# Redesigning a minibinder against ribosomal RNA small subunit methyltransferase D

The surface this binder covers is a patchwork of loops, short stretches of helix and part of a strand, where aromatic side chains lie among charged ones. It belongs to ribosomal RNA small subunit methyltransferase D from a Gammaproteobacteria bacterium, and a 64-residue minibinder meets it with two helices. Every structure and binding outcome here is computed from a modelled interface, not measured.

Target sequence: MTTKGKIRIIGGRYRGRKISVVHEEIRPTSDRVRETLFNWLNPKLVNKSCLDLFAGTGILGIEALSRGAKKVVFVDHRQDIVSEIKNQVTTLQLKNASVIFSDSLSYLENPKHLDPFDIIFLDPPFGVYSLEKLLEHIDKTKSLKPQGMVYYEFSQPLQKKMISNSWDNYRESHAGNVYYGLLTKKTLNKI

Starting binder: MKPWKDMTYMEYKIEFEKPKYKAIRILFKMNADGLITQEELKELADSLDGARRAFLKRMRRASQ

Structure prediction before any mutation:
């Protein structure tokens, strides 16, 4: 890969540090969107486990580590992406980062009931994945802890039919045509 | 789906990427089932991503 850009870490221990990104074809989450997201997560993120399921530039997972996440698992099906995130993890000396070469859905389906996450970031390529289907996979595989949160970033507004009754809409916003938010897993207290 | 001639660069990208991501998932499943090796998986996945990049580069020129 001969073309690289830079993205700045906005907050936490590594605030102001820049990471190299491999790909102009990857839409990075904007500084404004990231600042909003991590303001919503503060202080809930500290000592939490996170999954960056469509890692891309890795900026969401790296920002989480900078702000006190206990560990982050990064998943991407592209070897060049995985290699670059590994390089950034090493350069920043991030100790609790695992970078996995896998298809995102295959990753969710493989580790059943093992090491569920507190927070899952869903920033898939626009138009390719259904939020409803991704949430269904997360539920079926029990990849999210009780009262865990899912961040989503999509090209259309969240519609009620896109989520099941198992999820609460905790926060939502948009920046231009990018719609993003946090969903929380409902606690079932039924007799 | 709207006619192909009316599609934007981003719409072409989406329609190309959908089947590519399905193919990627199949390759990872075949590897998990022992039907292809890890080295074969990496080679095939790289080839699919290479084809995607070449397609999008060509479409970007055509849309200018």
């Amino acid at each position: 890969m001969t073309t690289k850009g830079k993205i700045r870490i906005i907050g936490g221990r590594y605030r102001g540090r820049k990471i190299s990104v491999v790909h102009e074809e990857i839409r990075p989450t904007s500084d404004r969107v990231r600042e909003t997201l991590f303001n919503w997560l503060n202080p809930k993120l500290v000592n939490k486990s996170c999954l960056d399921l469509f890692a891309g530039t890795g900026i969401l997972g790296i920002e989480a580590l900078s702000r006190g996440a206990k560990k982050v698992v990064f998943v991407d099906h592209r070897q060049d992406i995985v290699s670059e995130i590994k390089n950034q993890v090493t350069t920043l000396q991030l100790k609790n980062a695992s970078v996995i070469f896998s298809d995102s859905l295959s990753y969710l389906e493989n580790p059943k009931h093992l090491d569920p996450f507190d927070i899952i970031f869903l920033d898939p390529p626009f138009g390719v994945y259904s939020l409803e289907k991704l949430l269904e996979h997360i539920d079926k595989t029990k990849s999210l802890k009780p009262q865990g949160m899912v961040y989503y970033e999509f090209s259309q507004p969240l519609q009620k039919k896109m989520i099941s009754n198992s999820w609460d809409n905790y926060r939502e916003s948009h920046a231009g045509n990018v719609y993003y938010g946090l969903l929380t897993k409902k606690t079932l207290n039924k007799i | 789906m709207k006619p192909w001639k009316d599609m934007t660069y981003m719409e072409y990208k989406i329609e190309f990427e959908k089947p590519k991501y399905k193919a990627i998932r199949i390759l990872f499943k075949m590897n998990a089932d022992g039907l292809i090796t890890q080295e074969e998986l990496k080679e095939l996945a790289d080839s699919l991503d290479g084809a995607r990049r070449a397609f999008l580069k060509r479409m970007r020129r055509a849309s200018q």

Each variant is made from the running best and compared with it. All substitutions are in the binder.

## I14N/Q38A/L56D

Binder Ile14, in helix 1, rests on target Gly127. In helix 2, Gln38 grazes target Phe101 and Leu56 grazes target Glu25. Is I14N/Q38A/L56D predicted to bind worse than the starting design?

Yes, far worse, and it is discarded. The model cannot place it reliably, so its contacts are unknown. Losing hydrophobic cover on the target's glycine, or bringing an acid near its Glu25, could each contribute.

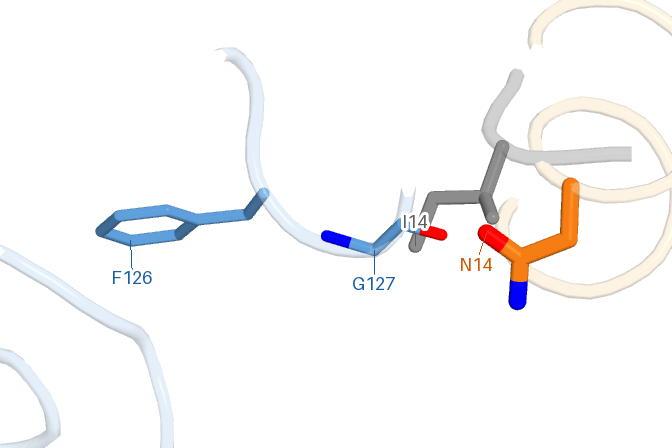
I14N beside target Phe126 and Gly127, with the old side chain gray, the new one orange and target residues blue. Throughout, dashed lines are the polar contacts of just the one model drawn; only those that persist from model to model count as bonds in the text.

## R25Y/D49T

In helix 1, binder Arg25 lies against target Asp103 and Leu105 and forms a salt bridge with Glu109. In helix 2, Asp49 pairs with target Arg78 but sits near like-charged Asp80. Do the predictions support keeping R25Y/D49T?

No, it seems to undermine binding. Tyr25 keeps the packing, adds target Ser106 and hydrogen-bonds to Glu109, while Thr49 only brushes target Arg78. Binder Lys20 loses its hydrogen bond to target His77, though Arg60 gains a salt bridge with target Glu24. The new contacts apparently do not repay those lost.

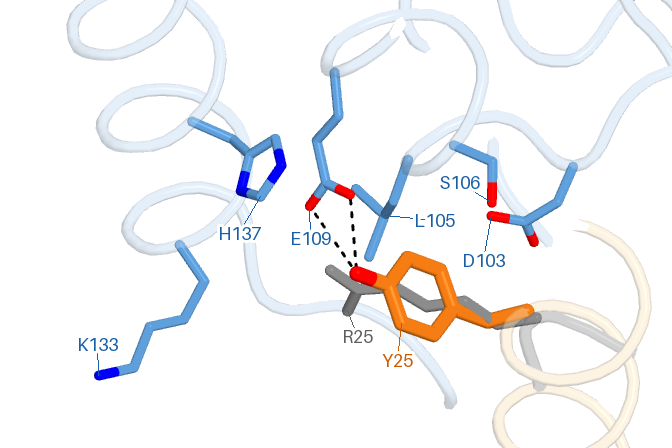
R25Y with target Asp103, Leu105, Ser106 and Glu109.

## Y21Q/K42Q/D46Q

Binder Tyr21, in helix 1, nestles among target His77, Pro125, Val128 and Tyr129. In helix 2, Lys42 touches target Gln79 and Phe101, and Asp46 hydrogen-bonds to that glutamine. How does predicted affinity change with Y21Q/K42Q/D46Q?

It holds about steady, and the starting design stays. Gln21 hydrogen-bonds to target His77 and Tyr129 and still touches Val128, now joined there by binder Glu17. These contacts may offset the lost ring. Gln42 keeps only target Phe101, Gln46 loses contact, and binder Asp49 loses its salt bridge.

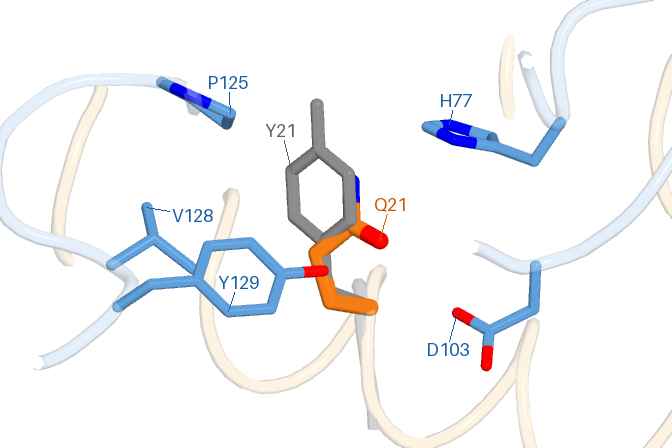
Y21Q among target His77, Pro125, Val128 and Tyr129.

## Q38E/D49E

Binder Gln38 skims target Phe101, while Asp49 pairs with target Arg78 close to Asp80. Is Q38E/D49E expected to make the binder stick better?

Yes, predicted binding improves, and this becomes the running best. Glu38 makes no lasting contact. Glu49 keeps the packing and salt bridge with target Arg78 and is no longer close to Asp80. Its longer side chain may ease repulsion, although neither substitution is tested alone.

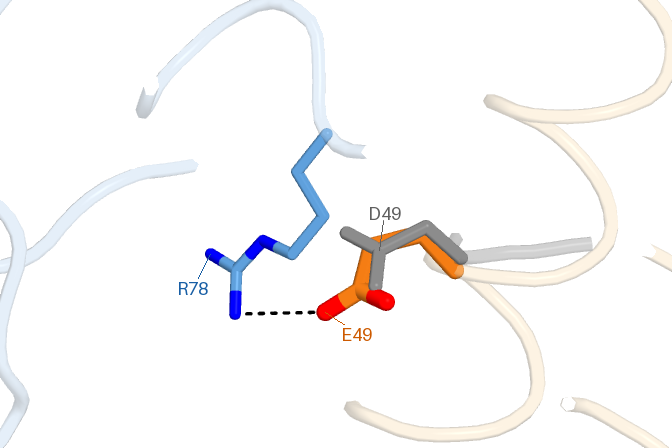
D49E beside target Arg78.

## Y21N/F28H

Binder Tyr21 touches target His77, Pro125 and Val128. Further along helix 1, Phe28 lies against target His77, Phe101, Ser102 and Asp103. Does the Y21N/F28H variant lose predicted affinity?

Yes, a great deal, and it is dropped. Asn21 touches target His77 and hydrogen-bonds to Tyr129 but leaves Pro125 and Val128. His28 loses target His77. Since glutamine is tolerated at binder position 21, the smaller, more polar ring at 28 is a reasonable suspect, though asparagine's shorter reach may also matter.

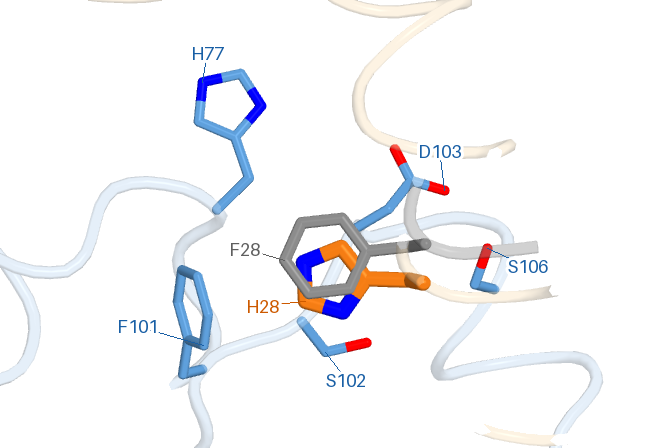
F28H with target His77, Phe101, Ser102 and Asp103.

## K20Y/A32G/D46N

In helix 1, binder Lys20 hydrogen-bonds to target His77, and Ala32 has no steady partner. Asp46 hydrogen-bonds to target Gln79. Is K20Y/A32G/D46N a worse binder in the model than the running best?

No, it is predicted to bind better, and all three substitutions are carried forward. Tyr20 both hydrogen-bonds to target His77 and packs against it, plausibly a better fit for a polar ring. Gly32 makes no contact, and Asn46 only grazes target Gln79. Elsewhere, binder Arg53 gains packing and a hydrogen bond with target His23, while Glu49 loses its salt bridge. The credit cannot be divided.

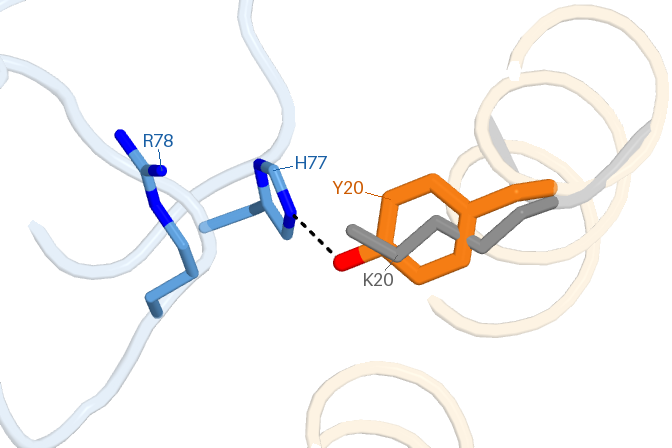
K20Y beside target His77 and Arg78.

## L56R/K57E

In helix 2, binder Leu56 now packs against target Glu25, and Lys57 brushes target Glu24. Does the model favor taking L56R/K57E forward?

No, predicted binding weakens. Arg56 keeps the packing and forms a salt bridge with target Glu25, as does binder Arg52. However, Glu57 makes no steady contact, and binder Glu49 now lies near target Glu25. Extra acid around this acidic loop may hurt, but the contacts give no clear explanation.

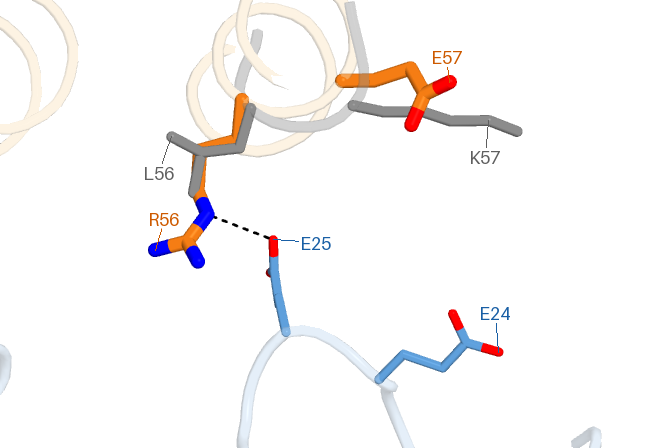
L56R and K57E near target Glu24 and Glu25.

## R53E/R60N

In helix 2, binder Arg53 packs against and hydrogen-bonds to target His23, and pairs with Asp80 despite nearby Arg78. Binder Arg60 pairs with target Glu25. What happens to predicted affinity with R53E/R60N?

It falls, so the running best stays. Glu53 and binder Glu49 both form salt bridges with target Arg78, but Glu53 leaves His23 and sits near target Glu25 and Asp80. Asn60 loses contact. This mostly acidic patch probably suits positive side chains better.

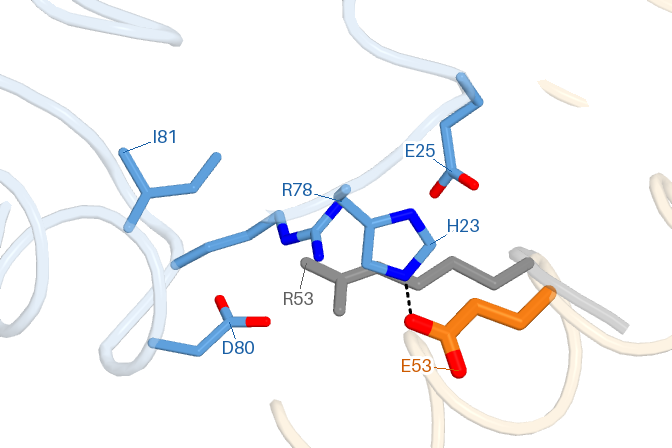
R53E among target His23, Glu25, Arg78 and Asp80.

## Y20D/R25N

Binder Tyr20 packs against and hydrogen-bonds to target His77. Arg25 spans target Asp103 and Leu105 and pairs with Glu109. Does Y20D/R25N improve modelled binding?

No, it makes it much worse and is rejected. No dependable docked structure emerges. Both replacements are short, and they probably cannot supply the ring packing or the long positive reach of the originals.

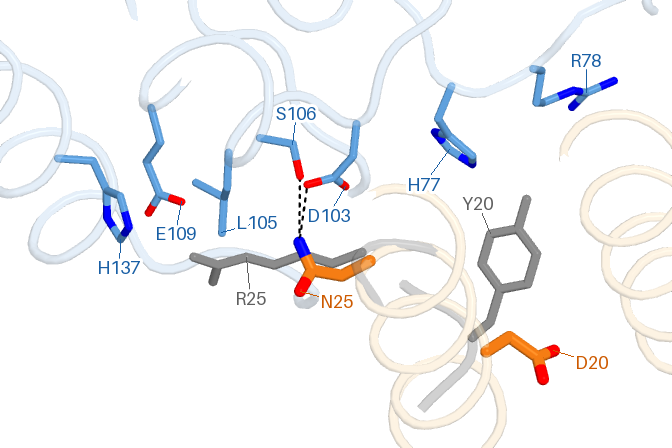
R25N and Y20D with target His77, Asp103, Leu105 and Glu109.

## E49D/R53H/R60M

Binder Glu49 rests on target Arg78, Arg53 engages target His23 and Asp80, and Arg60 pairs with target Glu25. Is predicted affinity lost with E49D/R53H/R60M?

Yes, and the variant is set aside. Asp49 forms a salt bridge with target Arg78 but lies near Glu25 and Asp80. His53 merely skims target Glu25, Met60 has no partner, and binder Leu56 loses its packing. Removing the arginines likely leaves the target's acids poorly matched.

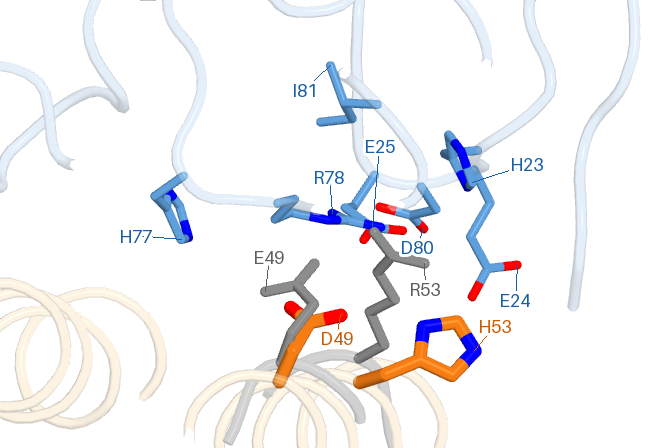
R53H and E49D with target His23, Glu25, Arg78 and Asp80.

## K42Y/R52G/R53W

Binder Lys42 touches target Gln79 and Phe101. Arg52, in helix 2, sits near like-charged target Arg78, and Arg53 engages target His23 and Asp80. Is K42Y/R52G/R53W expected to bind worse than the running best?

Yes, far worse, and it is not kept. Tyr42 retains only target Gln79, and Gly52 touches nothing steadily. Trp53 packs against target His23 and Glu25 without the hydrogen bond or salt bridge. Bulk seems a poor replacement for charge here, and glycine may also loosen the helix.

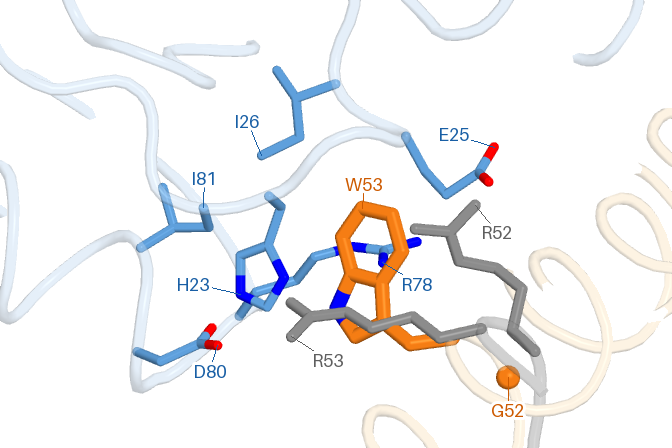
R53W and R52G with target His23, Glu25, Arg78 and Asp80.

## F28V/K57S

Binder Phe28 covers target His77, Phe101, Ser102 and Asp103, whereas Lys57 only grazes target Glu24. On the predictions, should F28V/K57S be kept?

No, it seems to undermine binding severely, and the model finds no convincing placement. Valine is probably too small to cover the phenylalanine's patch. That looks more important than losing the lysine's marginal contact, though the two are not separated.

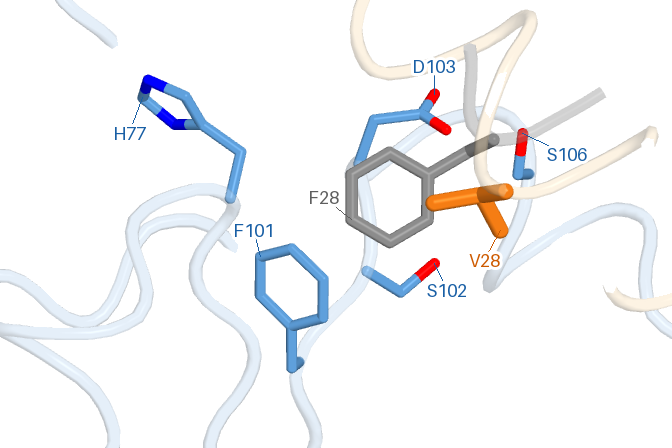
F28V with target His77, Phe101, Ser102 and Asp103.

## I14L/Y21A

Binder Ile14 rests on target Gly127, and Tyr21 sits among target His77, Pro125, Val128 and Tyr129. Which way does I14L/Y21A move predicted affinity?

It falls, leaving the running best unchanged. Leu14 preserves its contact, but Ala21 only brushes target Asp103, Val128 and Tyr129. Alanine offers neither tyrosine's packing nor glutamine's hydrogen bonds, making it the likelier cause.

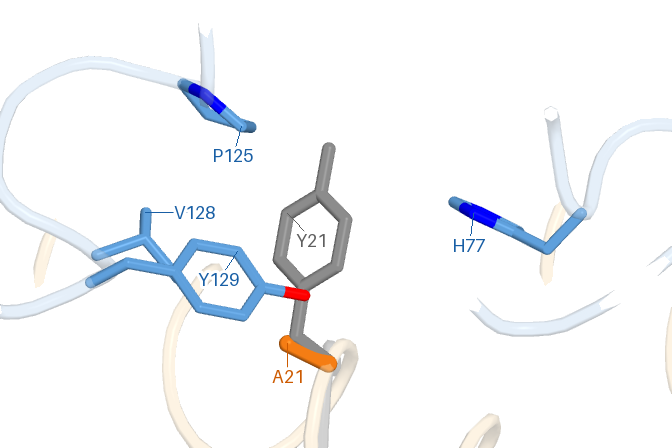
Y21A among target His77, Pro125, Val128 and Tyr129.

## I24N/F28M/K57S

In helix 1, binder Ile24 and Phe28 both press on target His77, with Phe28 extending across target Phe101, Ser102 and Asp103. Lys57 skims target Glu24. Is I24N/F28M/K57S predicted to stick better?

No, it fares far worse and is dropped, with no trustworthy structure to inspect. A polar asparagine and a flexible methionine may together dismantle the hydrophobic cover around target His77.

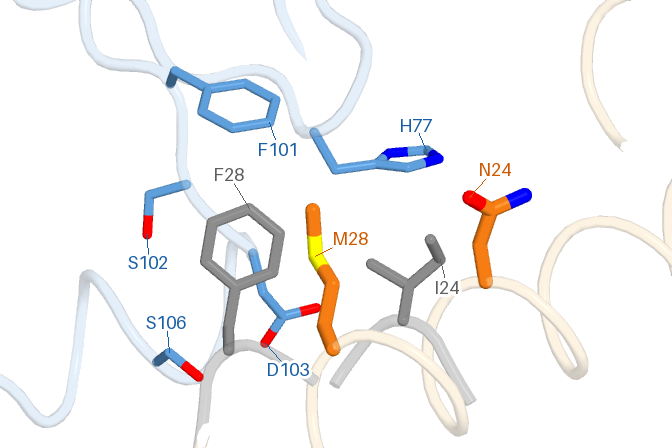
F28M and I24N with target His77, Phe101, Ser102 and Asp103.

## R53K/L56R

Binder Arg53 engages target His23 and Asp80, and Leu56 lies against target Glu25. Does the R53K/L56R variant give up predicted affinity?

Yes, and it is not retained. Lys53 keeps the salt bridge with target Asp80 but loses His23. Arg56 keeps its packing and adds a salt bridge and a backbone hydrogen bond to target Glu25. Charge alone may be insufficient at binder position 53, although both variants carrying Arg56 fall short, so it may share the blame.

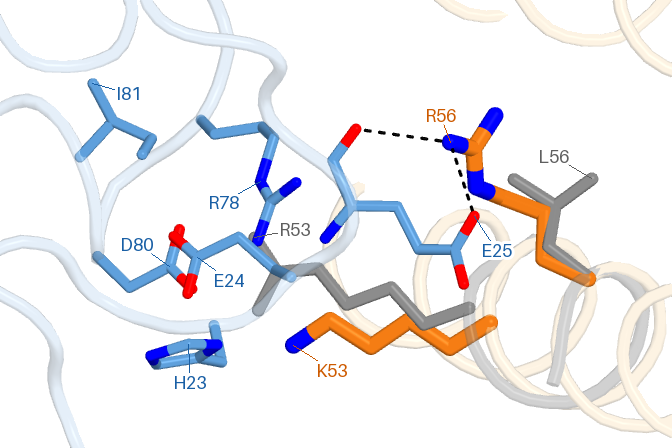
R53K and L56R with target His23, Glu25 and Asp80.

## E49Y/L56V

Binder Glu49 packs against target Arg78, and Leu56 against target Glu25. Is E49Y/L56V computed to be a worse binder than the running best?

Yes, it is predicted to bind worse and is discarded. Tyr49 keeps the packing and hydrogen-bonds to target Glu25 and Arg78. However, Val56 hardly reaches target Glu25, and binder Arg53 loses its salt bridge with target Asp80. Those losses may outweigh the new bonds.

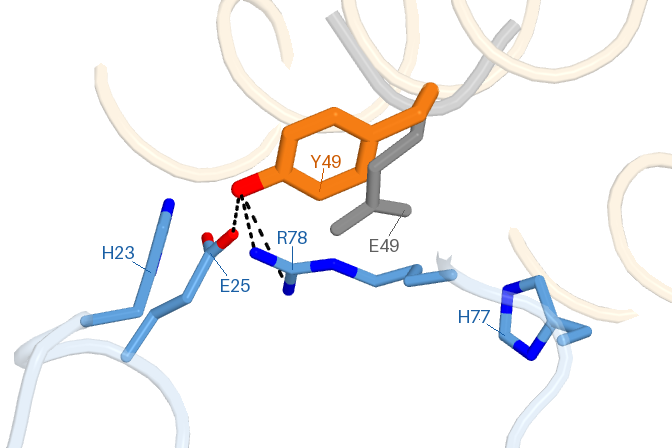
E49Y with target His23, Glu25, His77 and Arg78.

## Y12R/A62L

Neither binder Tyr12, in helix 1, nor Ala62, near the end of helix 2, makes steady contact with the target. Do the predictions argue for adopting Y12R/A62L?

Yes, it seems to boost binding and becomes the running best. Neither Arg12 nor Leu62 gains a steady partner, so contacts do not explain the result. An effect on the binder's own fold or overall charge is possible.

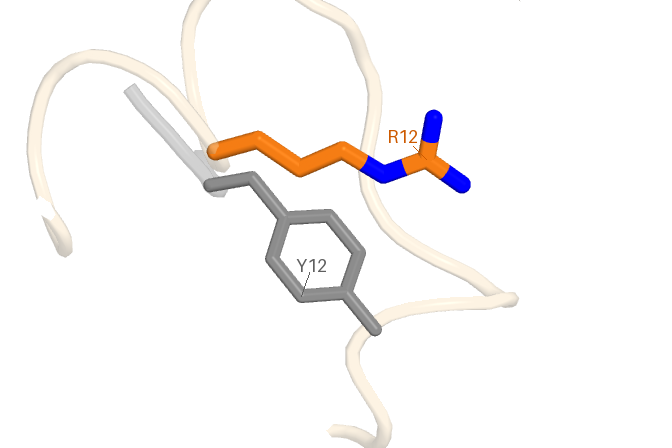
Y12R, with no target residue close enough to be drawn.

## E17N/R52Y

Binder Glu17, in helix 1, grazes target Pro125 and Val128. Arg52 now pairs with target Glu25 while lying near Arg78. How does predicted affinity respond to E17N/R52Y?

It falls sharply, and the variant is rejected. Asn17 hydrogen-bonds to the backbone of target Phe126, while Tyr52 loses contact. Binder Ile14, Tyr21 and Arg25 lose their packing on target Gly127, Tyr129 and Leu105, respectively. Helix 1 may have shifted, adding to the cost of Arg52's lost salt bridge.

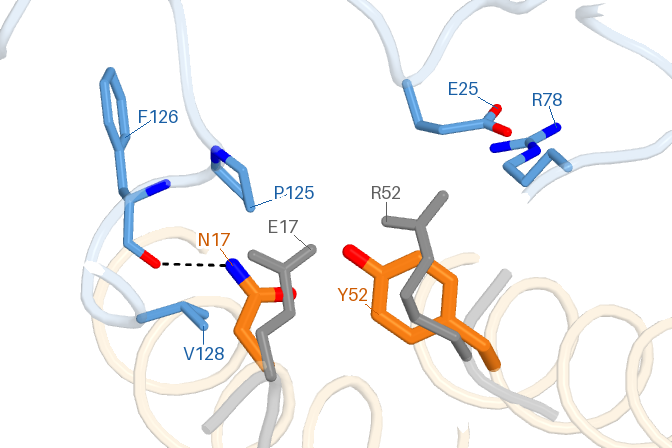
E17N and R52Y with target Glu25, Arg78, Pro125, Phe126 and Val128.

## The resulting design

The overall best carries Y12R/K20Y/A32G/Q38E/D46N/D49E/A62L. It is predicted to bind far better than the starting design, with a confidently modelled interface.

Final binder: MKPWKDMTYMERKIEFEKPYYKAIRILFKMNGDGLITEEELKELANSLEGARRAFLKRMRRLSQ

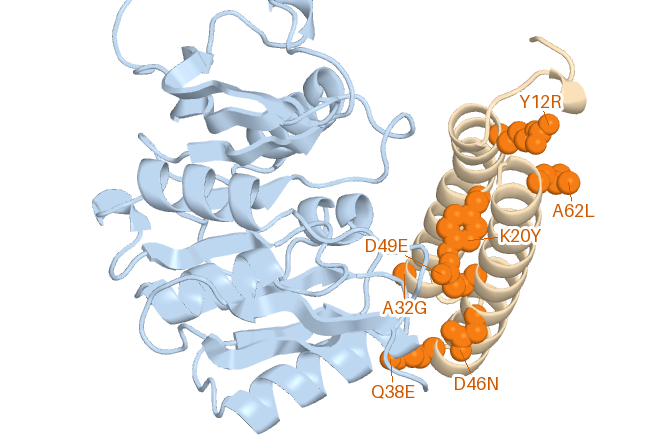
The whole final complex, with the target pale blue, the binder pale orange and side chains that differ from the start as orange spheres.

## What this target wants from a binder

On helix 1, the predictions favor large side chains around target His77: Tyr20 for packing and a hydrogen bond, Ile24 for hydrophobic cover, and Phe28, which extends to target Phe101. Every variant replacing Phe28 fares far worse. Binder position 21 seems to need reach toward target His77 and the loop around Val128, supplied by tyrosine or, in one combination, glutamine. Hydrophobic Ile14 covers target Phe126 and Gly127, and long, positive Arg25 reaches target Glu109.

On helix 2, the predictions favor arginines at 52, 53 and 60, facing target Glu24, Glu25 and Asp80, with Arg53 also engaging target His23. They favor glutamate at binder position 49 against target Arg78 and leucine at 56 against target Glu25. Binder Leu41 and Lys42 rest on target Phe101.

Because the substitutions come in groups, these preferences are inferences. The predictions argue against shrinking the side chains around target His77, replacing the interface arginines, or adding acids beside the target's acidic loop. They also warn against judging by one new salt bridge or hydrogen bond, since several variants gain one and still lose predicted affinity.